# A nanobody against an archaeal TIGR00270 family protein

Target sequence: MQIIKKITRHLYLIHMRCEVCGNDFPKLIRAEIEGAELMVCPECAKLGKTLRDLPEPASSTHVMKRVSAPRIEEPPELIEDFGTEVKRARERLGLTREELAKKIFEKESLLVRIENNAFEPEEKIIRKLEKVLGIKLTK

Starting nanobody: QVQLQESGGGLVQPGGSLRLSCAASGTTVGDYPMGWYRQAPGKERELVASILVDGDTKYAESVEGRFTISRDNVKNTLYLQMNSLKPEDTAMYYCRDYPYDSWGQGTQVTVSS

This is the structural model for those sequences.
Amino acid sequence: MQIIKKITRHLYLIHMRCEVCGNDFPKLIRAEIEGAELMVCPECAKLGKTLRDLPEPASSTHVMKRVSAPRIEEPPELIEDFGTEVKRARERLGLTREELAKKIFEKESLLVRIENNAFEPEEKIIRKLEKVLGIKLTK
Amino acid sequence: QVQLQESGGGLVQPGGSLRLSCAASGTTVGDYPMGWYRQAPGKERELVASILVDGDTKYAESVEGRFTISRDNVKNTLYLQMNSLKPEDTAMYYCRDYPYDSWGQGTQVTVSS
């Protein structure tokens, strides 16, 4: 099966992979290493020069910065017609939209838009739907 | 591989009771929503009862108050307790495992005098 990449817009909020060592970290630092601008962990940042980055004021020795496209795995794309699959799975389990919306802590109106393919939910909502319904919504 | 084995069906008089079992392998009963479905001759399969991961249950209107779905995560088994059986409950009963859309082999329930 060929996976068709469909990316509208994604935020990578959990972990990012250091471009030098390959380990996962909650945040990375932008550094210049061997003439390349990379997102790296603090340990690997010692191999080059740390570039100034002013995303947030609170900093510590464990704070890492992120800049561009990290090397960590992108979240899988949503399947085509994800809303249809949500509706089908919900109906197969005998759930109303109101009941499902309560289980994912969202308004029923949002679920209506999701089921009609009129709104692409955030990754957190996708994971809740997958868990409650026992389905996979990503490729 | 997910495998589902239904058992517990049989011939019973109206008003009687049966307990169906669905032994699962290749999946863990408590990790996914599961359900019981039935199909009478000449009819489409219909939902009888479902149980969600959080333990909430849903029932078809025709069986609510008479049937109880439950699970035993230690035995990895789904159950359907059927009380006050009626002739219209006569059907082949199947358990279903989401997300794999797997069907068990089914167990026949026949309610007749």

The site on this archaeal protein comprises two stretches, Arg92 to Lys103 and Lys131 to Lys136, each part helix and part loop. The nanobody meets it with its three CDR loops and with framework Tyr37, which hydrogen-bonds to the backbone of target Arg92.

Numbering is sequential along each chain, and all changes are in the binder. Each mutant is compared with the parent sequence, the best design up to that point. All structures and effects on binding are computed, not measured.

## 1. Ser50Thr

Ser50, in CDR2, rests against target Leu93 and hydrogen-bonds to its backbone. With threonine here, the binder is predicted to bind worse. The packing survives but the hydrogen bond goes, perhaps because the added methyl group turns the hydroxyl away.

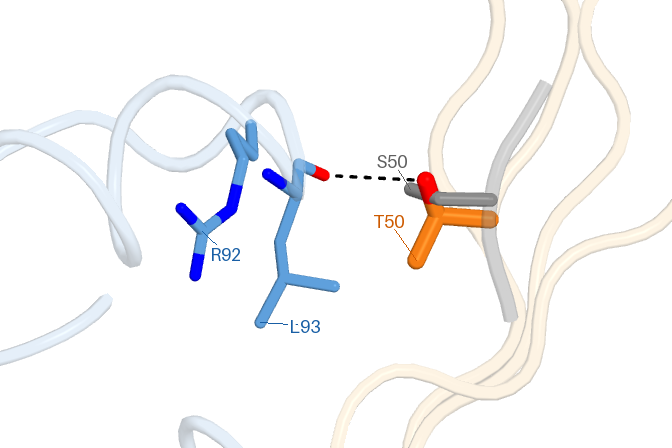
Ser50Thr beside target Arg92 and Leu93, with the old side chain gray, the new one orange and target residues blue. Each close-up shows one of several predicted models, with close polar atoms joined by dashes; a bond that most other predictions lack is treated as absent in the text.

## 2. Leu52Val

Leu52, in CDR2, lies against target Leu93, Leu95 and Lys103. With Leu52Val, predicted binding comes out far weaker than the parent's. No reliable pose emerges; the shorter valine probably cannot span this hydrophobic patch.

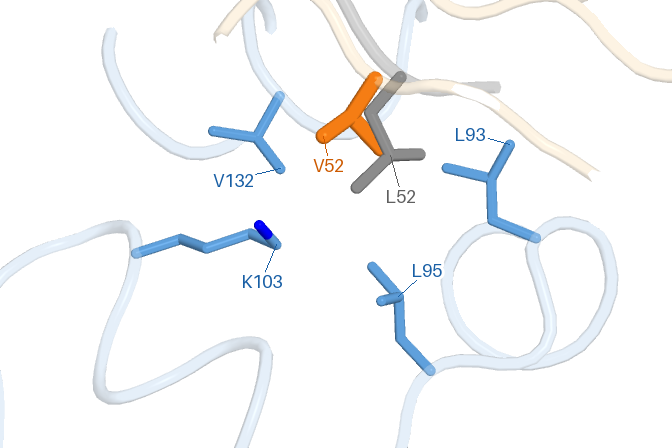
Leu52Val near target Leu93, Leu95 and Lys103.

## 3. Val53Asn

Val53, in CDR2, only grazes target Lys131. Against the parent, the asparagine mutant is computed to be much worse. Its placement is uncertain, and so light an original contact does not explain the loss.

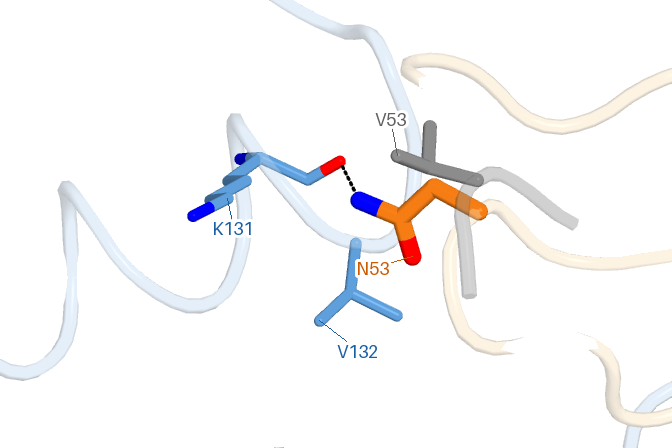
Val53Asn near target Lys131 and Val132.

## 4. Pro33Val + Lys58Tyr

Pro33, in CDR1, sits on target Leu93, Leu133 and Gly134. Lys58, in CDR2, lies along target Gly94 and Leu95 and forms a salt bridge with Glu99. This mutant ends up with far poorer predicted binding and no dependable pose. Losing either the rigid ring or the charge pair could be responsible.

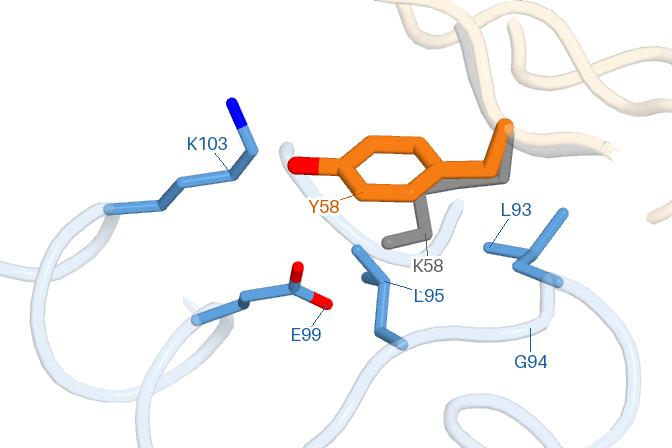
Lys58Tyr, overlaid on the parent's pose, near target Gly94, Leu95 and Glu99.

## 5. Tyr32Asn + Val53Asp + Tyr98Lys

Tyr32, in CDR1, brushes target Gly134, and Val53 brushes Lys131. Tyr98, in CDR3, rests on target Arg92 and Leu93. With these changes, modelled binding is much weaker and the complex is poorly defined. Lysine might be repelled by target Arg92, though its effect is not isolated.

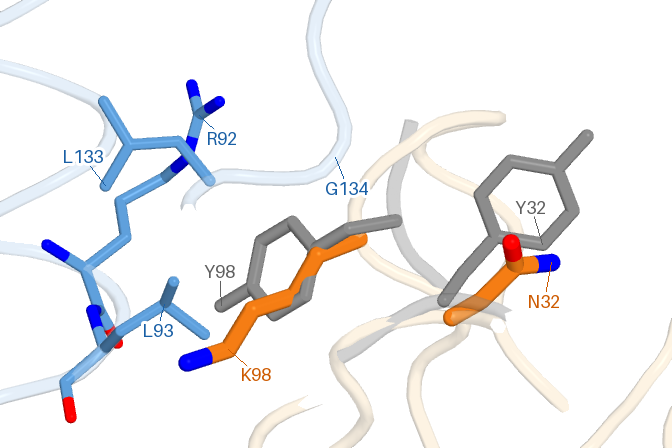
Tyr98Lys and Tyr32Asn, overlaid on the parent's pose, near target Arg92, Leu93 and Gly134.

## 6. Val53Tyr

An aromatic ring replaces the valine at the edge of target Lys131. Relative to the parent, the prediction is far worse, with no settled pose. Since asparagine also fares poorly, this position may be sensitive to shape or polarity.

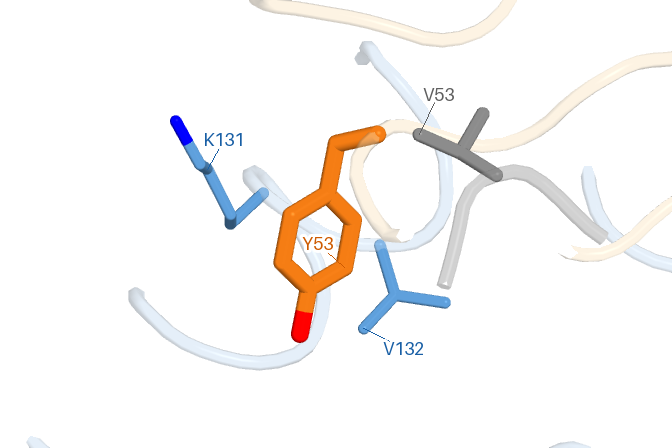
Val53Tyr near target Lys131 and Val132.

## 7. Pro33Tyr + Val53Ile + Tyr98His

Pro33 and Tyr98 both contact target Leu93, while Val53 skims Lys131. The binder ends up much worse in predicted binding and cannot be placed reliably. Tyrosine may crowd the space that proline fills, but no single change can be blamed.

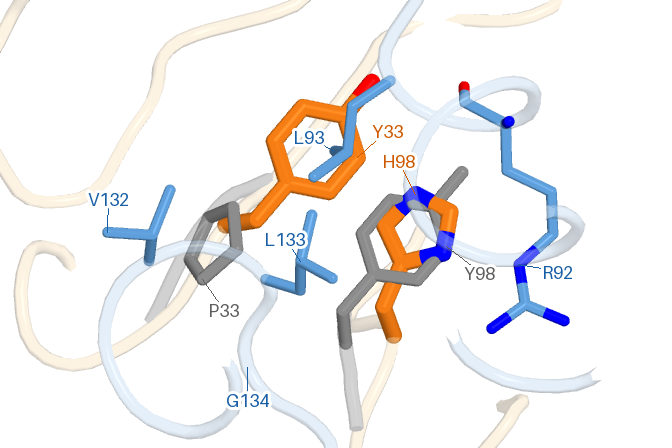
Pro33Tyr and Tyr98His, overlaid on the parent's pose, near target Arg92, Leu93 and Leu133.

## 8. Asp54Trp + Tyr98Asp

Asp54, in CDR2, forms a salt bridge with target Lys103, and Tyr98 covers Arg92 and Leu93. With both replaced, computed binding comes out far weaker. The pose is uncertain; giving up a charge pair and putting a carboxylate near a leucine are both plausible costs.

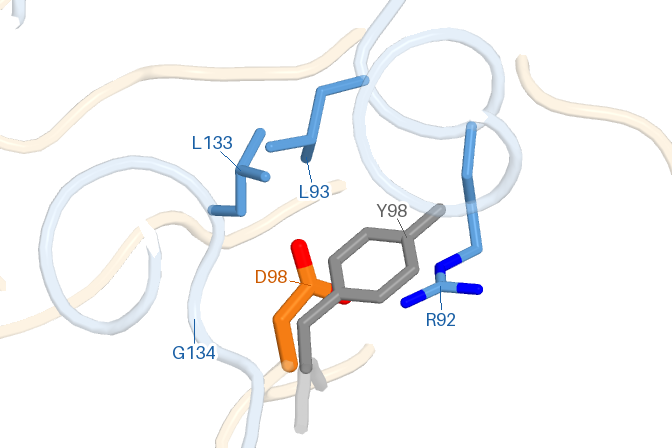
Tyr98Asp near target Arg92, Leu93 and Leu133.

## 9. Pro99Tyr

Pro99, in CDR3, makes glancing contact with target Gly134. The tyrosine mutant is predicted to be worse than the parent, and it lacks a trustworthy pose. A large aromatic ring may fit poorly against this target loop.

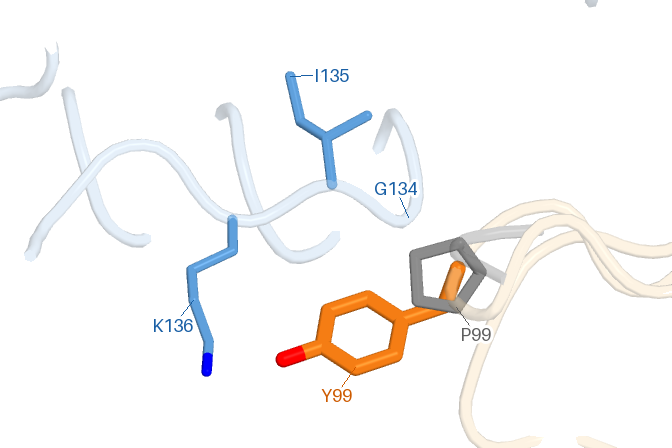
Pro99Tyr near target Gly134, Ile135 and Lys136.

## 10. Tyr98His

Tyr98, which lies on target Arg92 and Leu93, now changes alone. The binder ends up with better predicted binding, and this mutant becomes the parent sequence. His98 settles against target Gly134, so the smaller ring may let CDR3 approach that loop. This suggests that the loss in mutant 7 involves its other changes.

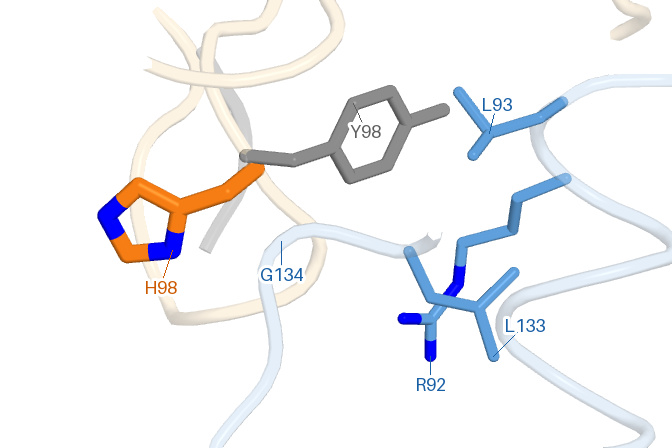
Tyr98His among target Arg92, Leu93, Leu133 and Gly134.

## 11. Leu52Phe + His98Tyr + Pro99Gly

Leu52 contacts target Leu93, Leu95 and Lys103. His98 meets target Gly134, and Pro99 now touches Gly134 and Ile135. With this trio, predicted binding is much weaker and no clear pose remains. Undoing the histidine gain, adding bulk at 52 and loosening CDR3 with glycine may each contribute.

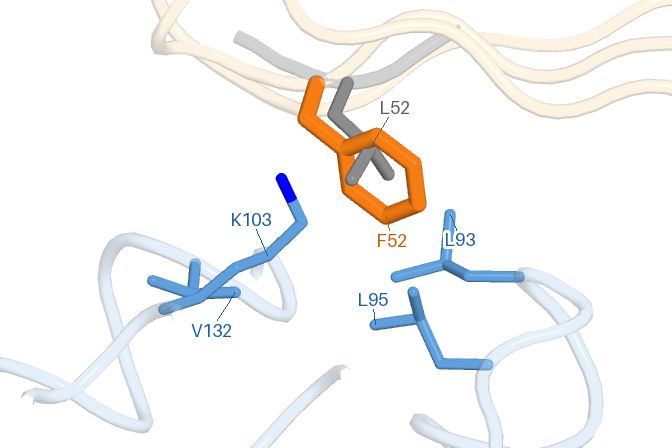
Leu52Phe near target Leu93, Leu95 and Lys103.

## 12. Ser50Tyr + Lys58His

Ser50 hydrogen-bonds to the backbone of target Leu93, and Lys58 pairs with Glu99. Against the parent, this mutant is computed to be far worse, with an unresolved pose. Tyrosine probably cannot reproduce serine's close hydrogen bond, and histidine, short and mostly neutral, is a poor substitute in a salt bridge.

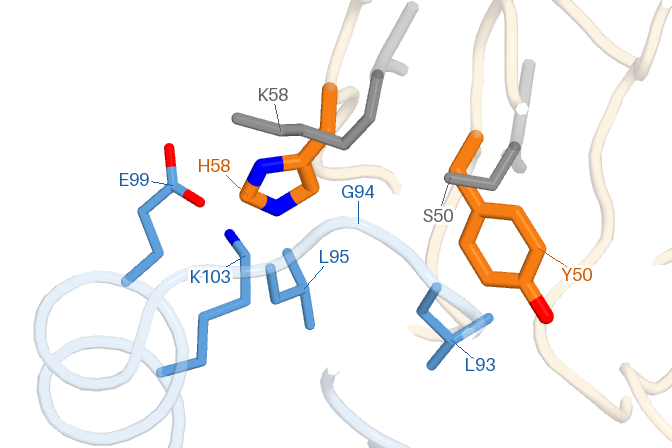
Lys58His and Ser50Tyr near target Leu93, Gly94 and Glu99.

## 13. Pro99Trp + Tyr100Ser

Pro99 rests on target Gly134 and Ile135, whereas Tyr100 has no lasting contact. The binder is expected to bind worse. Trp99 only skims Gly134, and Ser100 gains no steady partner. As with tyrosine at 99, aromatic bulk may be the difficulty, although the serine could also matter.

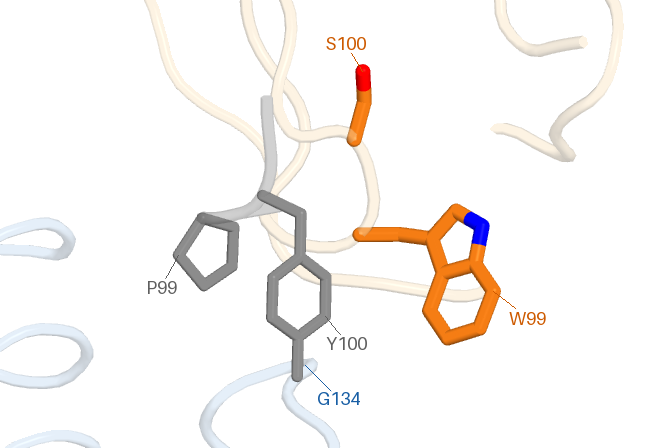
Pro99Trp and Tyr100Ser near target Gly134, with the parent overlaid on the new pose.

## 14. Pro33Leu + Leu52Val + His98Phe

Pro33 and Leu52 share target Leu93, and His98 adjoins Gly134. With these changes, modelled binding comes out far weaker, without a credible pose. Leu52Val causes a large loss by itself, so little can be inferred about the other two.

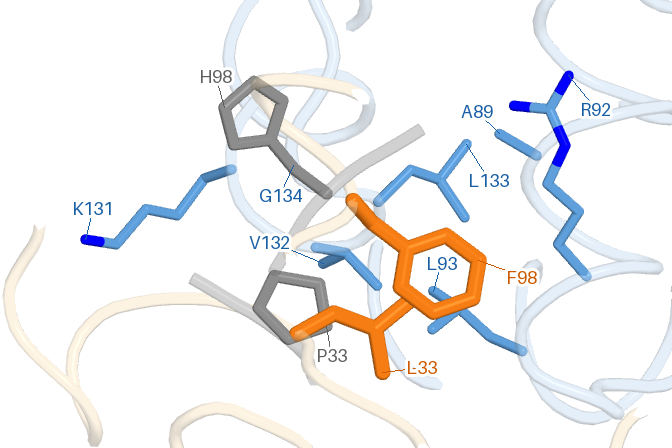
Pro33Leu and His98Phe, overlaid on the parent's pose, near target Arg92, Leu93, Leu133 and Gly134.

## 15. Tyr32Lys + Asp56Tyr

Tyr32 grazes target Gly134, and Asp56, in CDR2, forms a salt bridge with Lys103. The prediction is better than for the parent, and both changes are carried forward.

Lys32 makes no steady contact. Tyr56 lies against target Leu95, Glu99 and Lys103 and hydrogen-bonds to Glu99, while binder Lys58 gains packing against that same glutamate. A ring that covers nonpolar surface and offers a hydroxyl may outweigh the lost salt bridge, though neither change is tested alone.

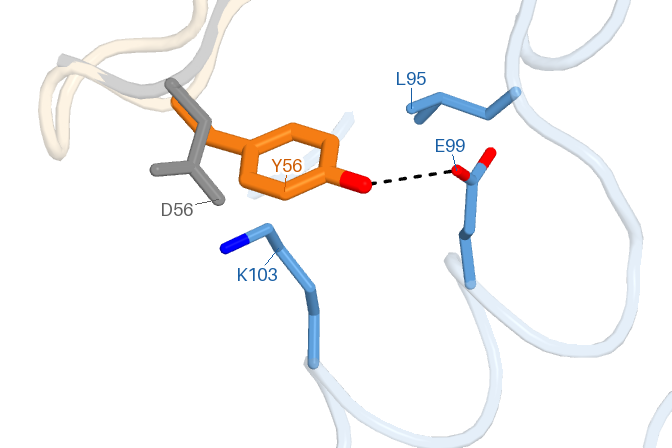
Asp56Tyr beside target Leu95, Glu99 and Lys103.

## 16. Val53Met + His98Pro + Pro99Leu

In the current parent, Val53 has no persistent contact. His98 lies on target Ala89, Arg92 and Leu93 and hydrogen-bonds to the backbone of Leu133. Pro99 touches target Ile135, and its backbone hydrogen-bonds to Arg92. The mutant ends up with stronger predicted binding and becomes the parent sequence.

Met53 reaches target Lys131, while Pro98 only brushes Leu133, Gly134 and Ile135. Leu99 packs against Gly134 and Ile135 and forms a backbone-to-backbone hydrogen bond with Gly134. Binder Pro33 also gains contact with target Val132, and framework Leu47 with Leu93. Unlike proline, leucine has a backbone NH to donate, and moving the proline may reshape CDR3 to use it. The credit belongs to the three changes together.

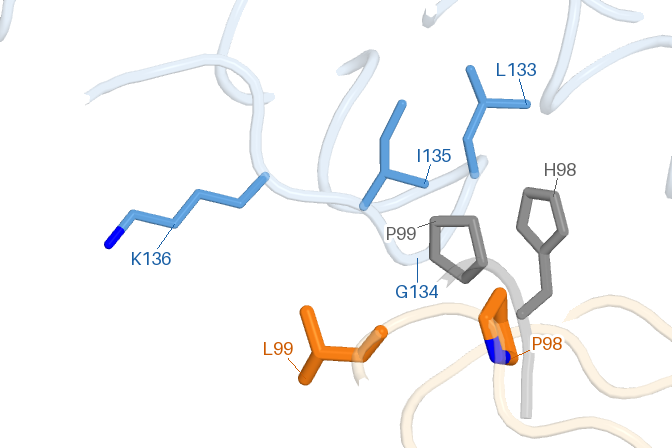
Pro99Leu and His98Pro near target Leu133, Gly134 and Ile135, with the parent overlaid on the new pose.

## 17. Arg96Asn + Pro98Met + Asp101Gln

In CDR3, Arg96 lies against target Arg92 despite their like charges, Asp101 forms a salt bridge with that same Arg92, and Pro98 skims Leu133 to Ile135. With all three replaced, predicted binding is far weaker and the pose is indeterminate. Any relief from repulsion may be outweighed by losing the salt bridge, the packing or proline's restraint.

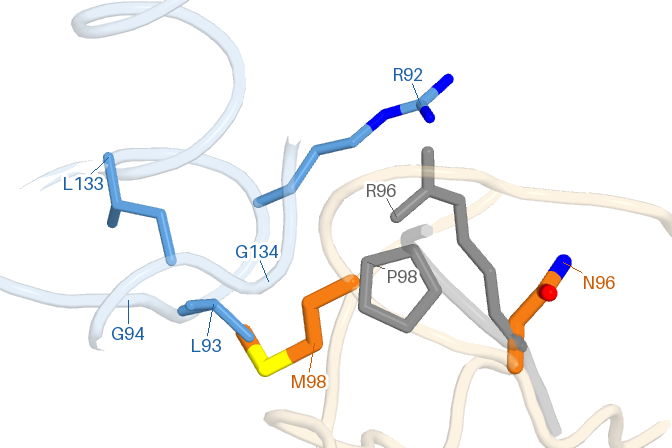
Pro98Met and Arg96Asn, overlaid on the parent's pose, near target Arg92, Leu93 and Gly134.

## 18. Leu52Tyr + Tyr56Gly

Leu52 and Tyr56 both contact target Leu95 and Lys103, and Tyr56 also hydrogen-bonds to Glu99. Compared with the parent, this mutant is computed to be much worse.

Tyr52 keeps leucine's contacts and hydrogen-bonds to the backbone of target Leu93, and Lys58 bonds to that of Gly94. However, Gly56 has no steady contact, and packing is lost between binder Ser50 and target Leu93, Met53 and Lys131, and Lys58 and Leu95. The new hydrogen bonds apparently cannot repay these losses.

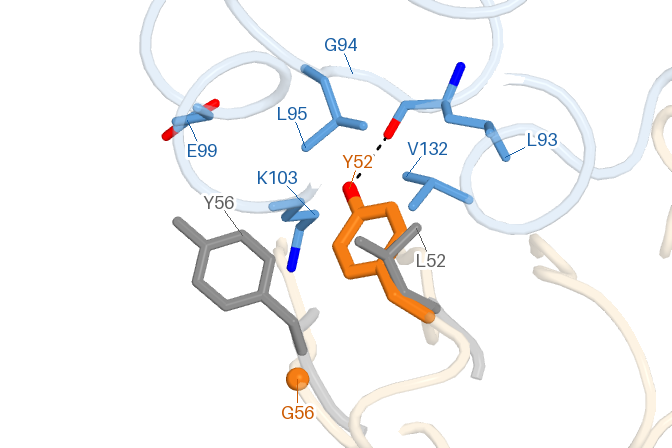
Leu52Tyr and Tyr56Gly near target Leu93, Leu95, Glu99 and Lys103.

## What the target wants

Mutant 16 is the best design, with a confidently modelled interface and far better predicted binding than the start. It carries Tyr32Lys + Val53Met + Asp56Tyr + Tyr98Pro + Pro99Leu.

Final sequence: QVQLQESGGGLVQPGGSLRLSCAASGTTVGDKPMGWYRQAPGKERELVASILMDGYTKYAESVEGRFTISRDNVKNTLYLQMNSLKPEDTAMYYCRDPLYDSWGQGTQVTVSS

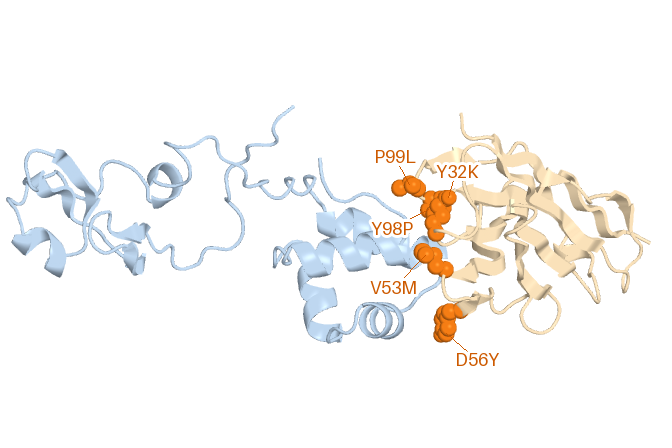
The final complex, with the target pale blue, the binder pale orange and side chains that differ from the start as orange spheres.

The predictions favor close packing around target Leu93 and Leu95, supplied by binder Pro33, Leu47 and Leu52, with Tyr37 and the small Ser50 hydrogen-bonding to the target backbone. Complementary charges surround this patch: binder Asp54 pairs with target Lys103, Lys58 with Glu99, and Asp101 with Arg92. Binder Arg96 also stays against Arg92 despite its charge.

Three further features are favored, though each arrives with other changes: tyrosine at 56 to span target Leu95, Glu99 and Lys103; flexible, nonpolar methionine at 53 to reach Lys131; and Pro98 followed by Leu99 to meet the Gly134 loop.

The predictions argue against threonine at 50, valine at 52, asparagine or tyrosine at 53, and large aromatics at 99. Replacing Pro33, Asp54, Lys58 or Asp101 also looks risky, although that evidence comes only from combined changes.